# Fitting a nanobody to an Immunity protein 35 domain

An exposed strand edge needs hydrogen-bond partners, a hydrophobic helix face needs cover from water, and acidic side chains are costly to bury. This site, on an Immunity protein 35 domain-containing protein from Micromonosporaceae, posed all three problems side by side.

The target sequence: MDEEVLPDAEAVSAFFEKRAHRIAPHGRRANAYWIGPAGGEDVMRVDVDYDAGRAALRWLPDNSHGVELDPGAPIVVLESSEHPPVTIPGTLARVSIDLARAAVAAYIRTGQRPSSVAWAAG

The starting nanobody (VHH): QVQLVESGGGLVQPGGSLRLSCAASGFTFSVYLMNWVRQPPGKGLEWVSDIWNDGSRTTYADSVEGRFTIIRDNDKKMVYLQMTSLKTEDTAVYYCARGFVISTSGGSILFLDYEGQGTQVTVSS

In silico complex, binder last:
Amino acid sequence: MDEEVLPDAEAVSAFFEKRAHRIAPHGRRANAYWIGPAGGEDVMRVDVDYDAGRAALRWLPDNSHGVELDPGAPIVVLESSEHPPVTIPGTLARVSIDLARAAVAAYIRTGQRPSSVAWAAG
Amino acid sequence: QVQLVESGGGLVQPGGSLRLSCAASGFTFSVYLMNWVRQPPGKGLEWVSDIWNDGSRTTYADSVEGRFTIIRDNDKKMVYLQMTSLKTEDTAVYYCARGFVISTSGGSILFLDYEGQGTQVTVSS
């Protein structure tokens, strides 16, 4: 586990940008991310497929998901190097990568489900 | 909305003691690992200590271990840093911070989000 002190939310964007160039073992630039308070349970799941240009943004406590784009093709992401890739339905992959990054940064600043995102119940 | 308000800093002589306080509001305090970080004059931020959400575990930077004690009170939404045997090297602005983790298949990273203005500790004779 890597640790670093990050004084601002721009580091979140840099973290995701570094990973935008990585091809995962399933041959795509696509990963799953879990975000939450240190020492606590994850509250946000983000699935990003840079090749498809789409992401899924989920708020785990109430099983809601972010809605920006019309439903499209499913995306395929890697959750773990020890398991097969996971297909995320096009009905969940409803946000742009830019909105997903902004939502993570907003969560980190506020500790709350980002209000700048339209959320639909799961 | 989220607020972290640090206080208790001041001017002390080497060998002295101070107790810093951090008052939290606007978020669910009891689910977060809380941290103290500091910024010495002309330097970047450095991590000082953390305390788990339930207070069951504390860790310290080598430079302060044995001299500083982190304490939390979830009922009052407070974090404290009891400092003893202060040295001139402890001179810094001190901030409390919430910890966040992002995990992925390639590993995890800890982000420390500090919100307050900090509190100045100056150790000089």

The nanobody reached the site mainly through its long CDR3 loop. Residues are numbered sequentially along each chain, not by an antibody scheme. Every structure and binding change here came from a computational model rather than an experiment.

## Tyr32Lys + Ser103Arg + Phe111Trp + Asp113Glu

In the starting design, Tyr32 of CDR1 rested on target Pro37, and Ser103 paired backbones with target Trp34. Phe111 sat among the target's hydrophobic Leu6, Ala11, Val12, Phe15 and Ile108, the last also touched by binder Asp113.

The four swaps were predicted to impair binding severely. No reliable pose emerged, so contacts could not explain the loss, and the starting design remained the current lead.

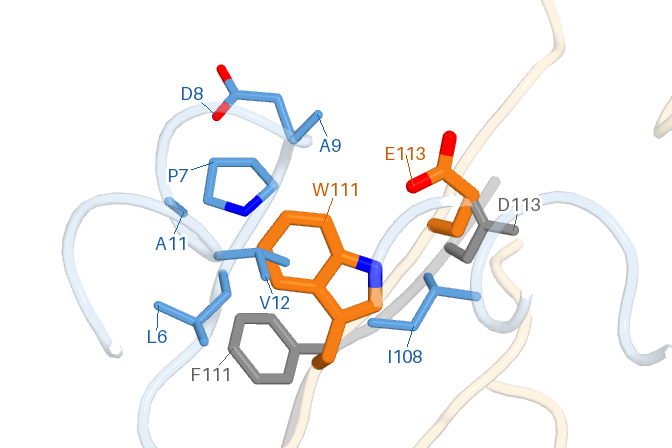
Phe111Trp and Asp113Glu near target Leu6, Val12 and Ile108, with old side chains gray, new ones orange and target residues blue. Each close-up shows one of several predicted models, with close polar atoms joined by dashes; a bond that most other predictions lack is treated as absent in the text.

## Val101Ser + Thr104Ser + Leu110Ile + Asp113Thr

Along CDR3, Val101, Thr104 and Leu110 hydrogen-bonded to the target backbone at Gly36, Ala32 and Asp2, respectively, while Asp113 leaned on target Ile108.

This mutant was predicted to improve binding and became the current lead. Ser101 kept its backbone bond, Ser104 and Ile110 lost their hydrogen bonds, and Ile110 gained contact with target Ala38. Thr113 may have suited the nonpolar target Ile108 better than a carboxylate had, though no single swap could claim the credit.

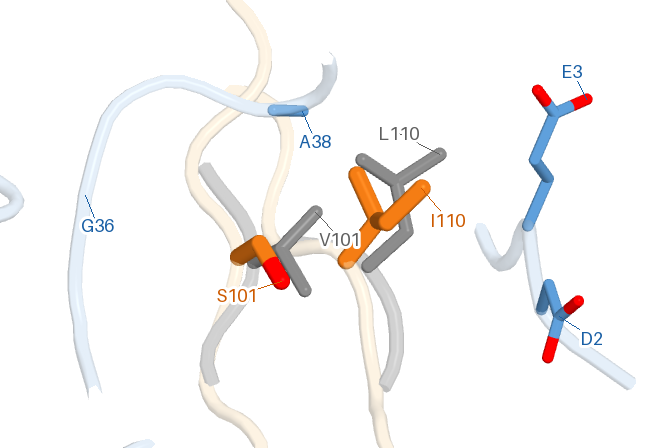
Leu110Ile and Val101Ser with target Asp2, Glu3, Gly36 and Ala38.

## Val31Ile + Asn53Tyr

Val31 in CDR1 touched target Pro37, and Asn53 in CDR2 grazed target Gly39 and Gly40.

Predicted binding hardly moved, and neither swap was kept. Ile31 still met target Pro37 and Tyr53 only brushed target Gly39, so the added bulk apparently found little to grip.

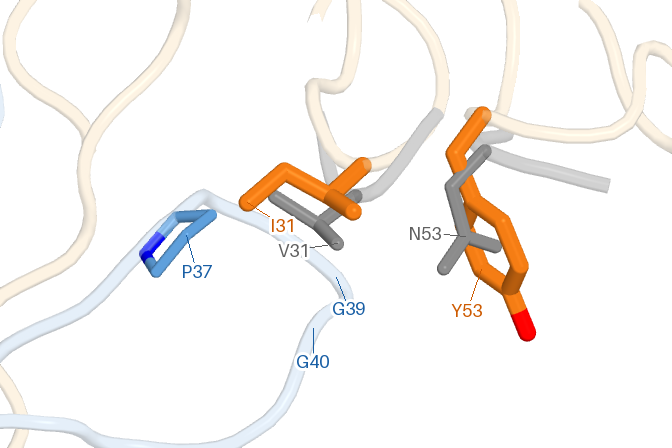
Val31Ile and Asn53Tyr beside target Pro37, Gly39 and Gly40.

## Ile109Val + Phe111Trp

Ile109 lay against target Glu4, Leu6 and Phe15, beside the hydrophobic patch covered by binder Phe111.

The pair left predicted binding about the same, so the current lead stood. Val109 retained only target Glu4, while Trp111 reached target Phe16 and Val104. The patch seemed able to accept a larger ring, with gains and losses perhaps cancelling.

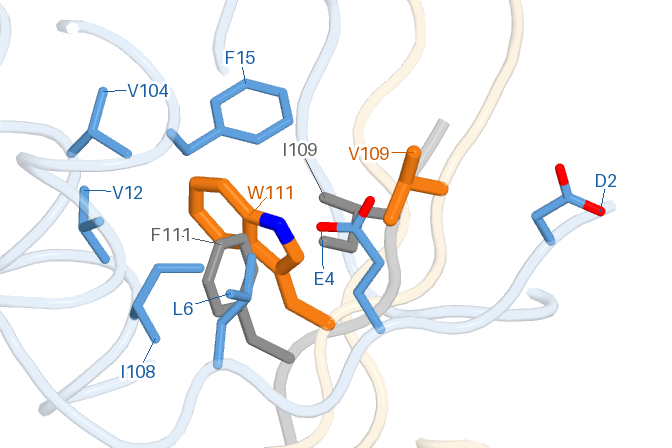
Phe111Trp and Ile109Val among target Glu4, Leu6, Phe15 and Val104.

## Val31Ile + Asp50Lys + Arg98Gln + Ile110Asn

Val31 touched target Pro37, and Asp50 sat near the like-charged target Glu3. Arg98, at the base of CDR3, skimmed target Arg109 through Gly111, while Ile110 contacted target Glu3 and Ala38.

Together, the swaps were predicted to impair binding and were dropped. Lys50 formed a salt bridge with target Glu4, but Gln98 had no stable partner, Asn110 made only glancing contacts, and binder Leu112 left target Val5. Scattered losses plausibly outweighed the new charge pair.

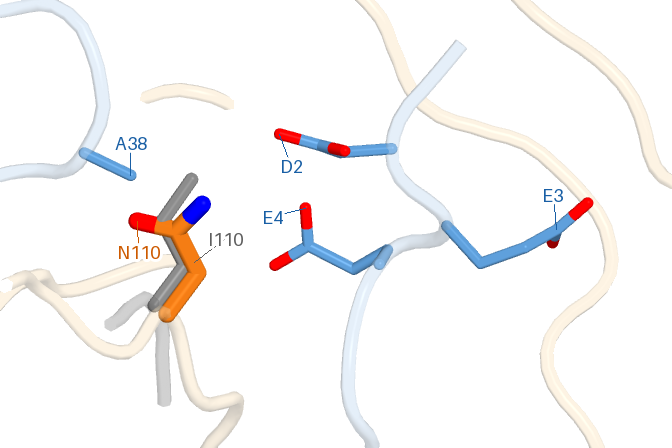
Ile110Asn with target Asp2, Glu3, Glu4 and Ala38.

## Tyr32Arg + Phe100Trp + Ser104Ile + Leu112Phe

Phe100 nestled against target Tyr107, Ile108 and Gly111 at the end of a helix. Tyr32, Ser104 and Leu112 met target Pro37, Tyr33 and Val5, respectively.

The prediction was sharply impaired binding, and the current lead stayed. All four positions kept their partners, and Phe112 added backbone bonds, although binder Leu33 and Ser101 lost contacts with target Ala38. The extra bulk may have strained the fit, but the contacts singled out no culprit.

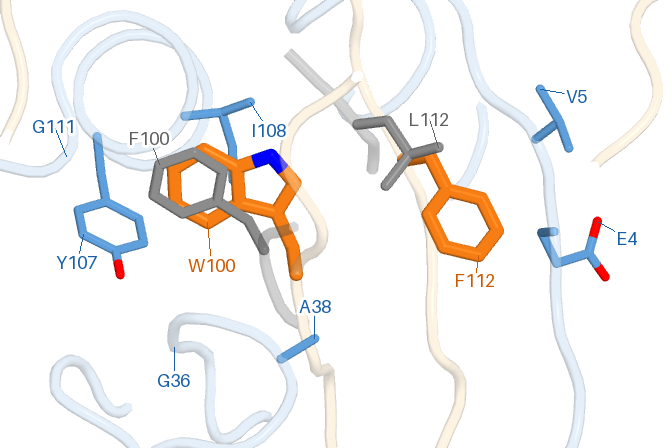
Phe100Trp and Leu112Phe with target Glu4, Val5, Tyr107 and Ile108.

## Phe100Tyr + Ile109Met

These swaps changed Phe100, at that same helix end, and Ile109, over target Glu4, Leu6 and Phe15.

They were predicted to impair binding and went no further. Tyr100 gained a hydrogen bond to the backbone of target Gly111, while Met109 traded target Glu4 and Leu6 for Val5. Either the cost of stripping water from a hydroxyl or the altered packing could have been responsible.

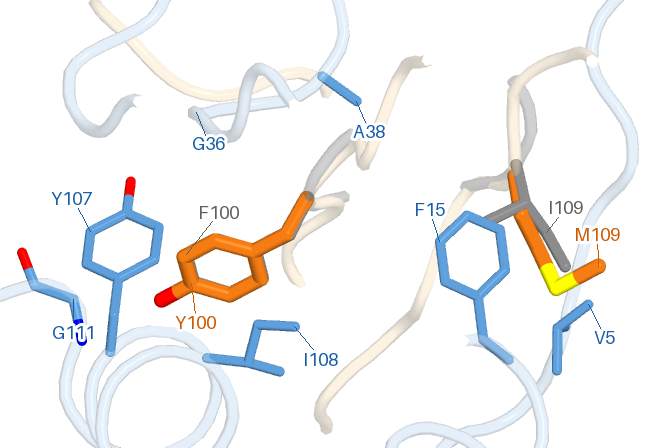
Phe100Tyr and Ile109Met with target Val5, Phe15, Tyr107 and Gly111.

## Ile109Tyr + Leu112Ile

Both positions faced the target's N-terminal strand, with binder Ile109 on its Glu4 and Leu6 and binder Leu112 on its Val5.

No real change in binding was predicted, and the mutant was set aside. Tyr109 hydrogen-bonded to target Arg19, and Ile112 paired backbones with target Leu6. Such bonds may merely have replaced bonds to water.

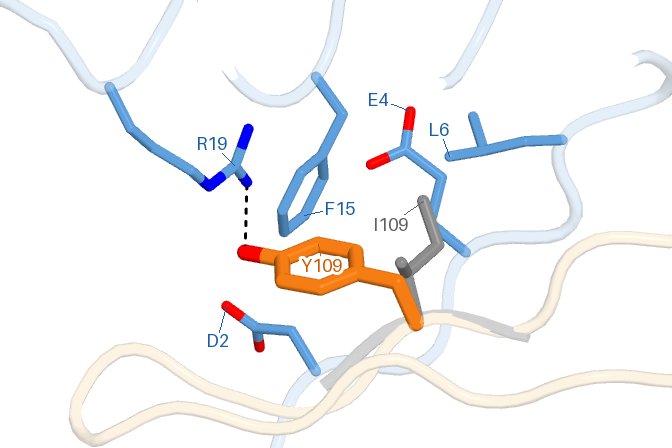
Ile109Tyr near target Glu4, Leu6, Phe15 and Arg19.

## Arg98Glu + Gly99Ser

Arg98 lightly touched target Arg109, Thr110 and Gly111, and its neighbour Gly99 shared a backbone hydrogen bond with target Ala38.

Changing both was predicted to impair binding, so both were left as they had been. Ser99 preserved the bond, but Glu98 found no steady contact, and binder Ile110 came off target Ala38. A carboxylate may have been unwelcome near the helix-end carbonyls, or the loop may have needed glycine's flexibility.

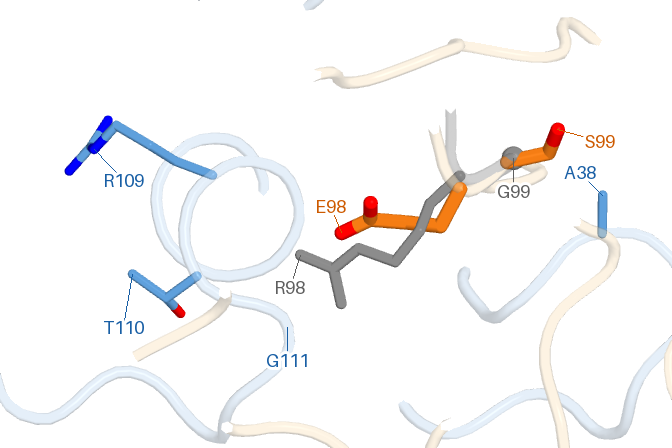
Gly99Ser and Arg98Glu with target Ala38, Arg109, Thr110 and Gly111.

## Asn53Lys + Ile109Thr

Asn53 sat at the rim by target Gly39 and Gly40, while Ile109 spanned the target's acidic Glu4 and nonpolar Leu6 and Phe15.

Binding was predicted to improve, making this mutant the current lead. Lys53 stayed peripheral, Thr109 kept target Glu4 and Phe15, and binder Ser108 picked up target Met1. Lysine may have complemented the acidic target from a distance, or threonine may have suited its partly polar surroundings; the two effects were not separated.

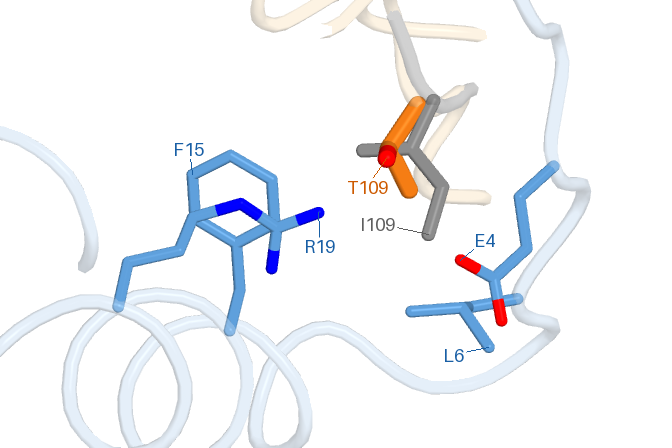
Ile109Thr with target Glu4, Leu6, Phe15 and Arg19.

## Phe111Arg + Leu112Phe

Phe111 covered target Leu6, Ala11, Val12 and Phe15, and Leu112 lay on target Val5.

This pair was predicted to impair binding greatly and was discarded. Arg111 formed a salt bridge with target Glu4, but left target Ala11 and Val12 and approached the like-charged target Arg19. Charge at a hydrophobic patch was a likely liability, although Phe112, now present in two heavy losses, was also suspect.

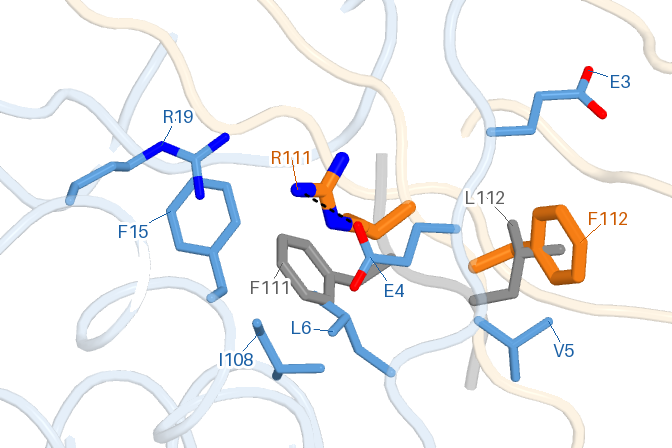
Phe111Arg and Leu112Phe with target Glu4, Val5, Leu6, Phe15 and Arg19.

## Ile102Phe

Ile102, in the stretch of CDR3 running along the target's strand edge, tucked against target Phe15, Tyr33 and Ile35.

On its own, the swap was predicted to impair binding, and isoleucine stayed. The ring reached target Phe16 and Arg19 but lost target Ile35, and binder Phe100 and Ser101 each shed a contact. A compact, branched side chain probably fitted with less disturbance.

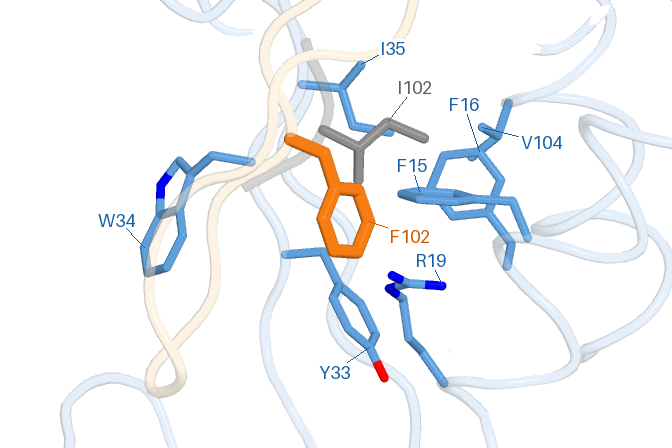
Ile102Phe among target Phe15, Phe16, Arg19, Tyr33 and Ile35.

## Leu33Ser

Leu33 in CDR1 pressed against target Ala38 and shared a backbone hydrogen bond with it.

Serine here was predicted to improve binding, and it joined the current lead. Ser33 only grazed target Ala38, so the contacts did not explain the gain. Conceivably, a smaller side chain gave CDR3 room to settle.

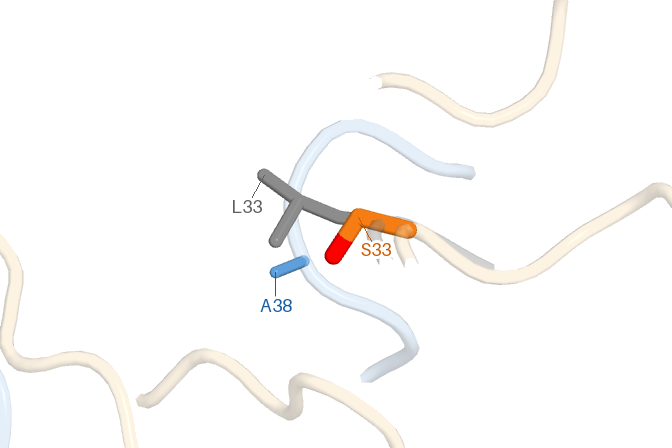
Leu33Ser beside target Ala38.

## Phe100Tyr

Phe100, still against target Tyr107, Ile108 and Gly111, was now swapped alone.

That one added hydroxyl was predicted to impair binding severely, and phenylalanine was retained. Tyr100 again bonded to target Gly111, but binder Arg98 and Thr113 lost hydrogen bonds to the backbones of target Thr110 and Ile108. Accommodating the hydroxyl seemingly cost more than its bond returned.

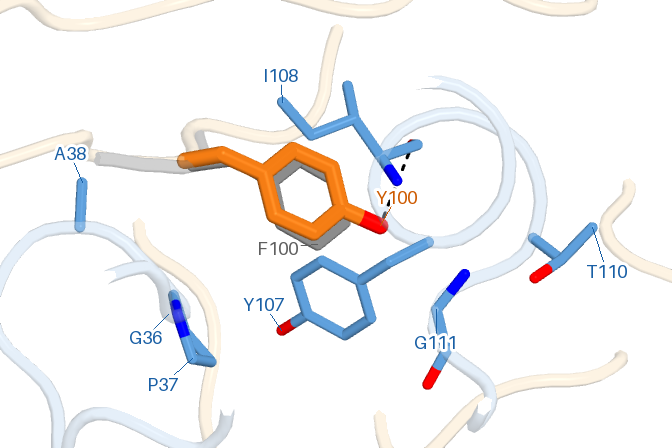
Phe100Tyr with target Tyr107, Ile108, Thr110 and Gly111.

## Ser105Phe

Near the tip of CDR3, Ser105 hydrogen-bonded to target Asn31 and touched target Ser80.

Predicted binding was essentially unchanged, and the swap was not adopted. Phe105 gave up the bond and spread over target Pro25, Leu78, Ser80 and Ser81, apparently an even trade.

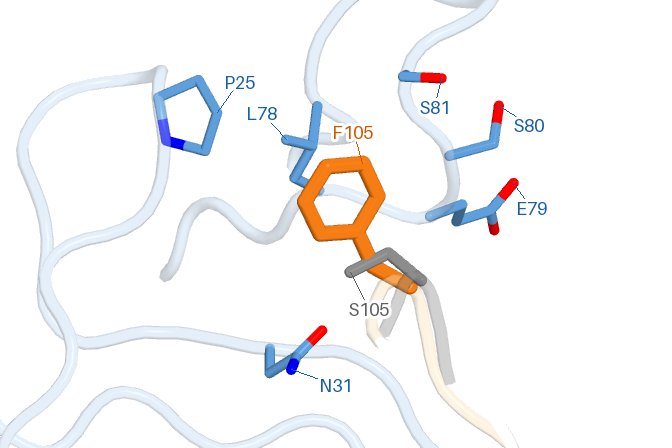
Ser105Phe with target Pro25, Asn31, Leu78 and Ser80.

## Ile110Asn

In the current lead, Ile110 contacted target Glu3 and Ala38 and paired backbones with target Glu4 and Leu6.

Asparagine made little predicted difference and was not kept. The backbone bonds shifted to target Glu3 and Val5, suggesting that main-chain pairing mattered more here than a hydrophobic side chain.

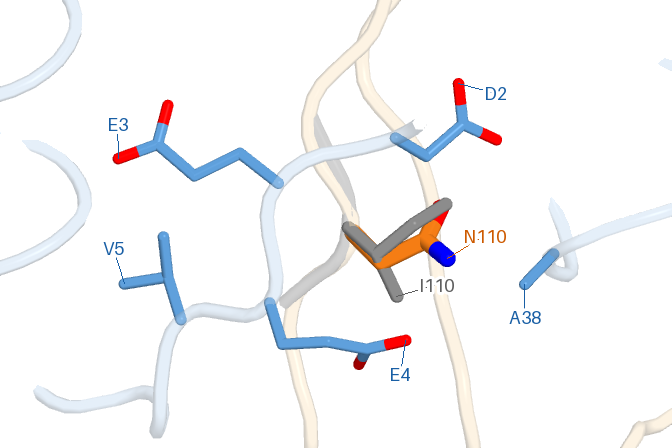
Ile110Asn alongside target Glu3, Glu4, Val5 and Ala38.

## Ile110Arg + Phe111Ala

Ile110 ran along the target's N-terminal strand, while Phe111 covered target Leu6, Ala11, Val12, Phe15 and Ile108.

The mutant was predicted to bind about as well as the current lead, which stayed in place. Ala111 touched only target Ile108, whereas Arg110 kept the backbone pairing and formed a salt bridge with target Glu3. Either that bridge offset the lost packing, or the ring mattered less than its contacts implied.

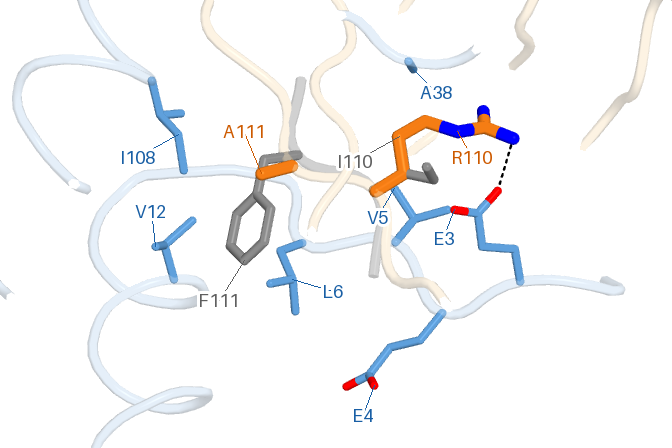
Ile110Arg and Phe111Ala with target Glu3, Leu6, Val12 and Ile108.

## Tyr32His + Ile110Tyr

Tyr32 rested on target Pro37, and Ile110 touched target Glu3 and Ala38 while bonding to the backbone of target Glu4 and Leu6.

These swaps were predicted to impair binding by a wide margin and were rejected. His32 kept its partner, but Tyr110 retained only target Ala38. The lost strand pairing offered a plausible cause, though histidine could not be cleared.

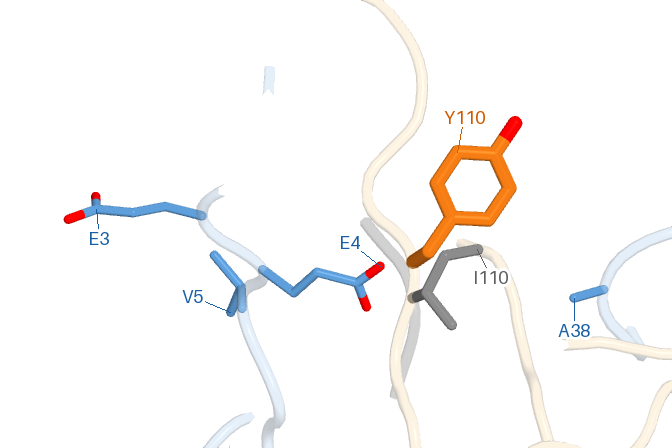
Ile110Tyr with target Glu3, Glu4, Val5 and Ala38.

## Leu33Ser + Asn53Lys + Val101Ser + Thr104Ser + Ile109Thr + Leu110Ile + Asp113Thr

The best design overall carried these seven swaps. Together they were predicted to improve binding greatly over the start, with a confidently modelled interface.

The final sequence: QVQLVESGGGLVQPGGSLRLSCAASGFTFSVYSMNWVRQPPGKGLEWVSDIWKDGSRTTYADSVEGRFTIIRDNDKKMVYLQMTSLKTEDTAVYYCARGFSISSSGGSTIFLTYEGQGTQVTVSS

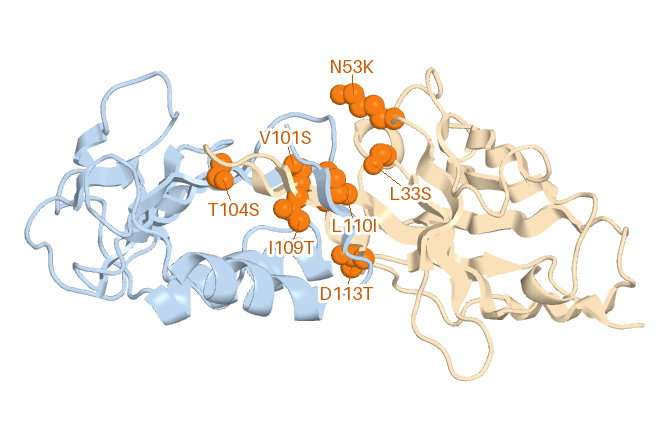
The whole final complex, with the target pale blue, the binder pale orange and side chains that differ from the start as orange spheres.

## What this target wanted from a binder

The predictions favored a CDR3 that paired backbones with two stretches of the target. Binder positions 99, 101 and 103 met target Ala38, Gly36 and Trp34, while binder positions 108, 110 and 112 met target Asp2, Glu4 and Leu6.

Among the binder's side chains, they favored phenylalanine at 100 against the helix end, branched isoleucine at 102 against target Phe15 and Ile35, and small serine at 33. Serines at 101 and 104, threonines at 109 and 113, Ile110 and Lys53 were supported only in combination. Binder Phe111 covered the hydrophobic patch, although nonpolar residues both larger and smaller were tolerated alongside other swaps. Position 105 accepted a ring, and 110 accepted polar residues when backbone pairing survived.

The clearest things to avoid in the binder were a hydroxyl on the ring at 100 and phenylalanine at 102. Arg111, Phe112, Tyr110 and replacements for Tyr32 or Arg98 appeared only in combinations predicted to impair binding, which made them suspect. Across this site, a new hydrogen bond or salt bridge was no guarantee of better predicted binding.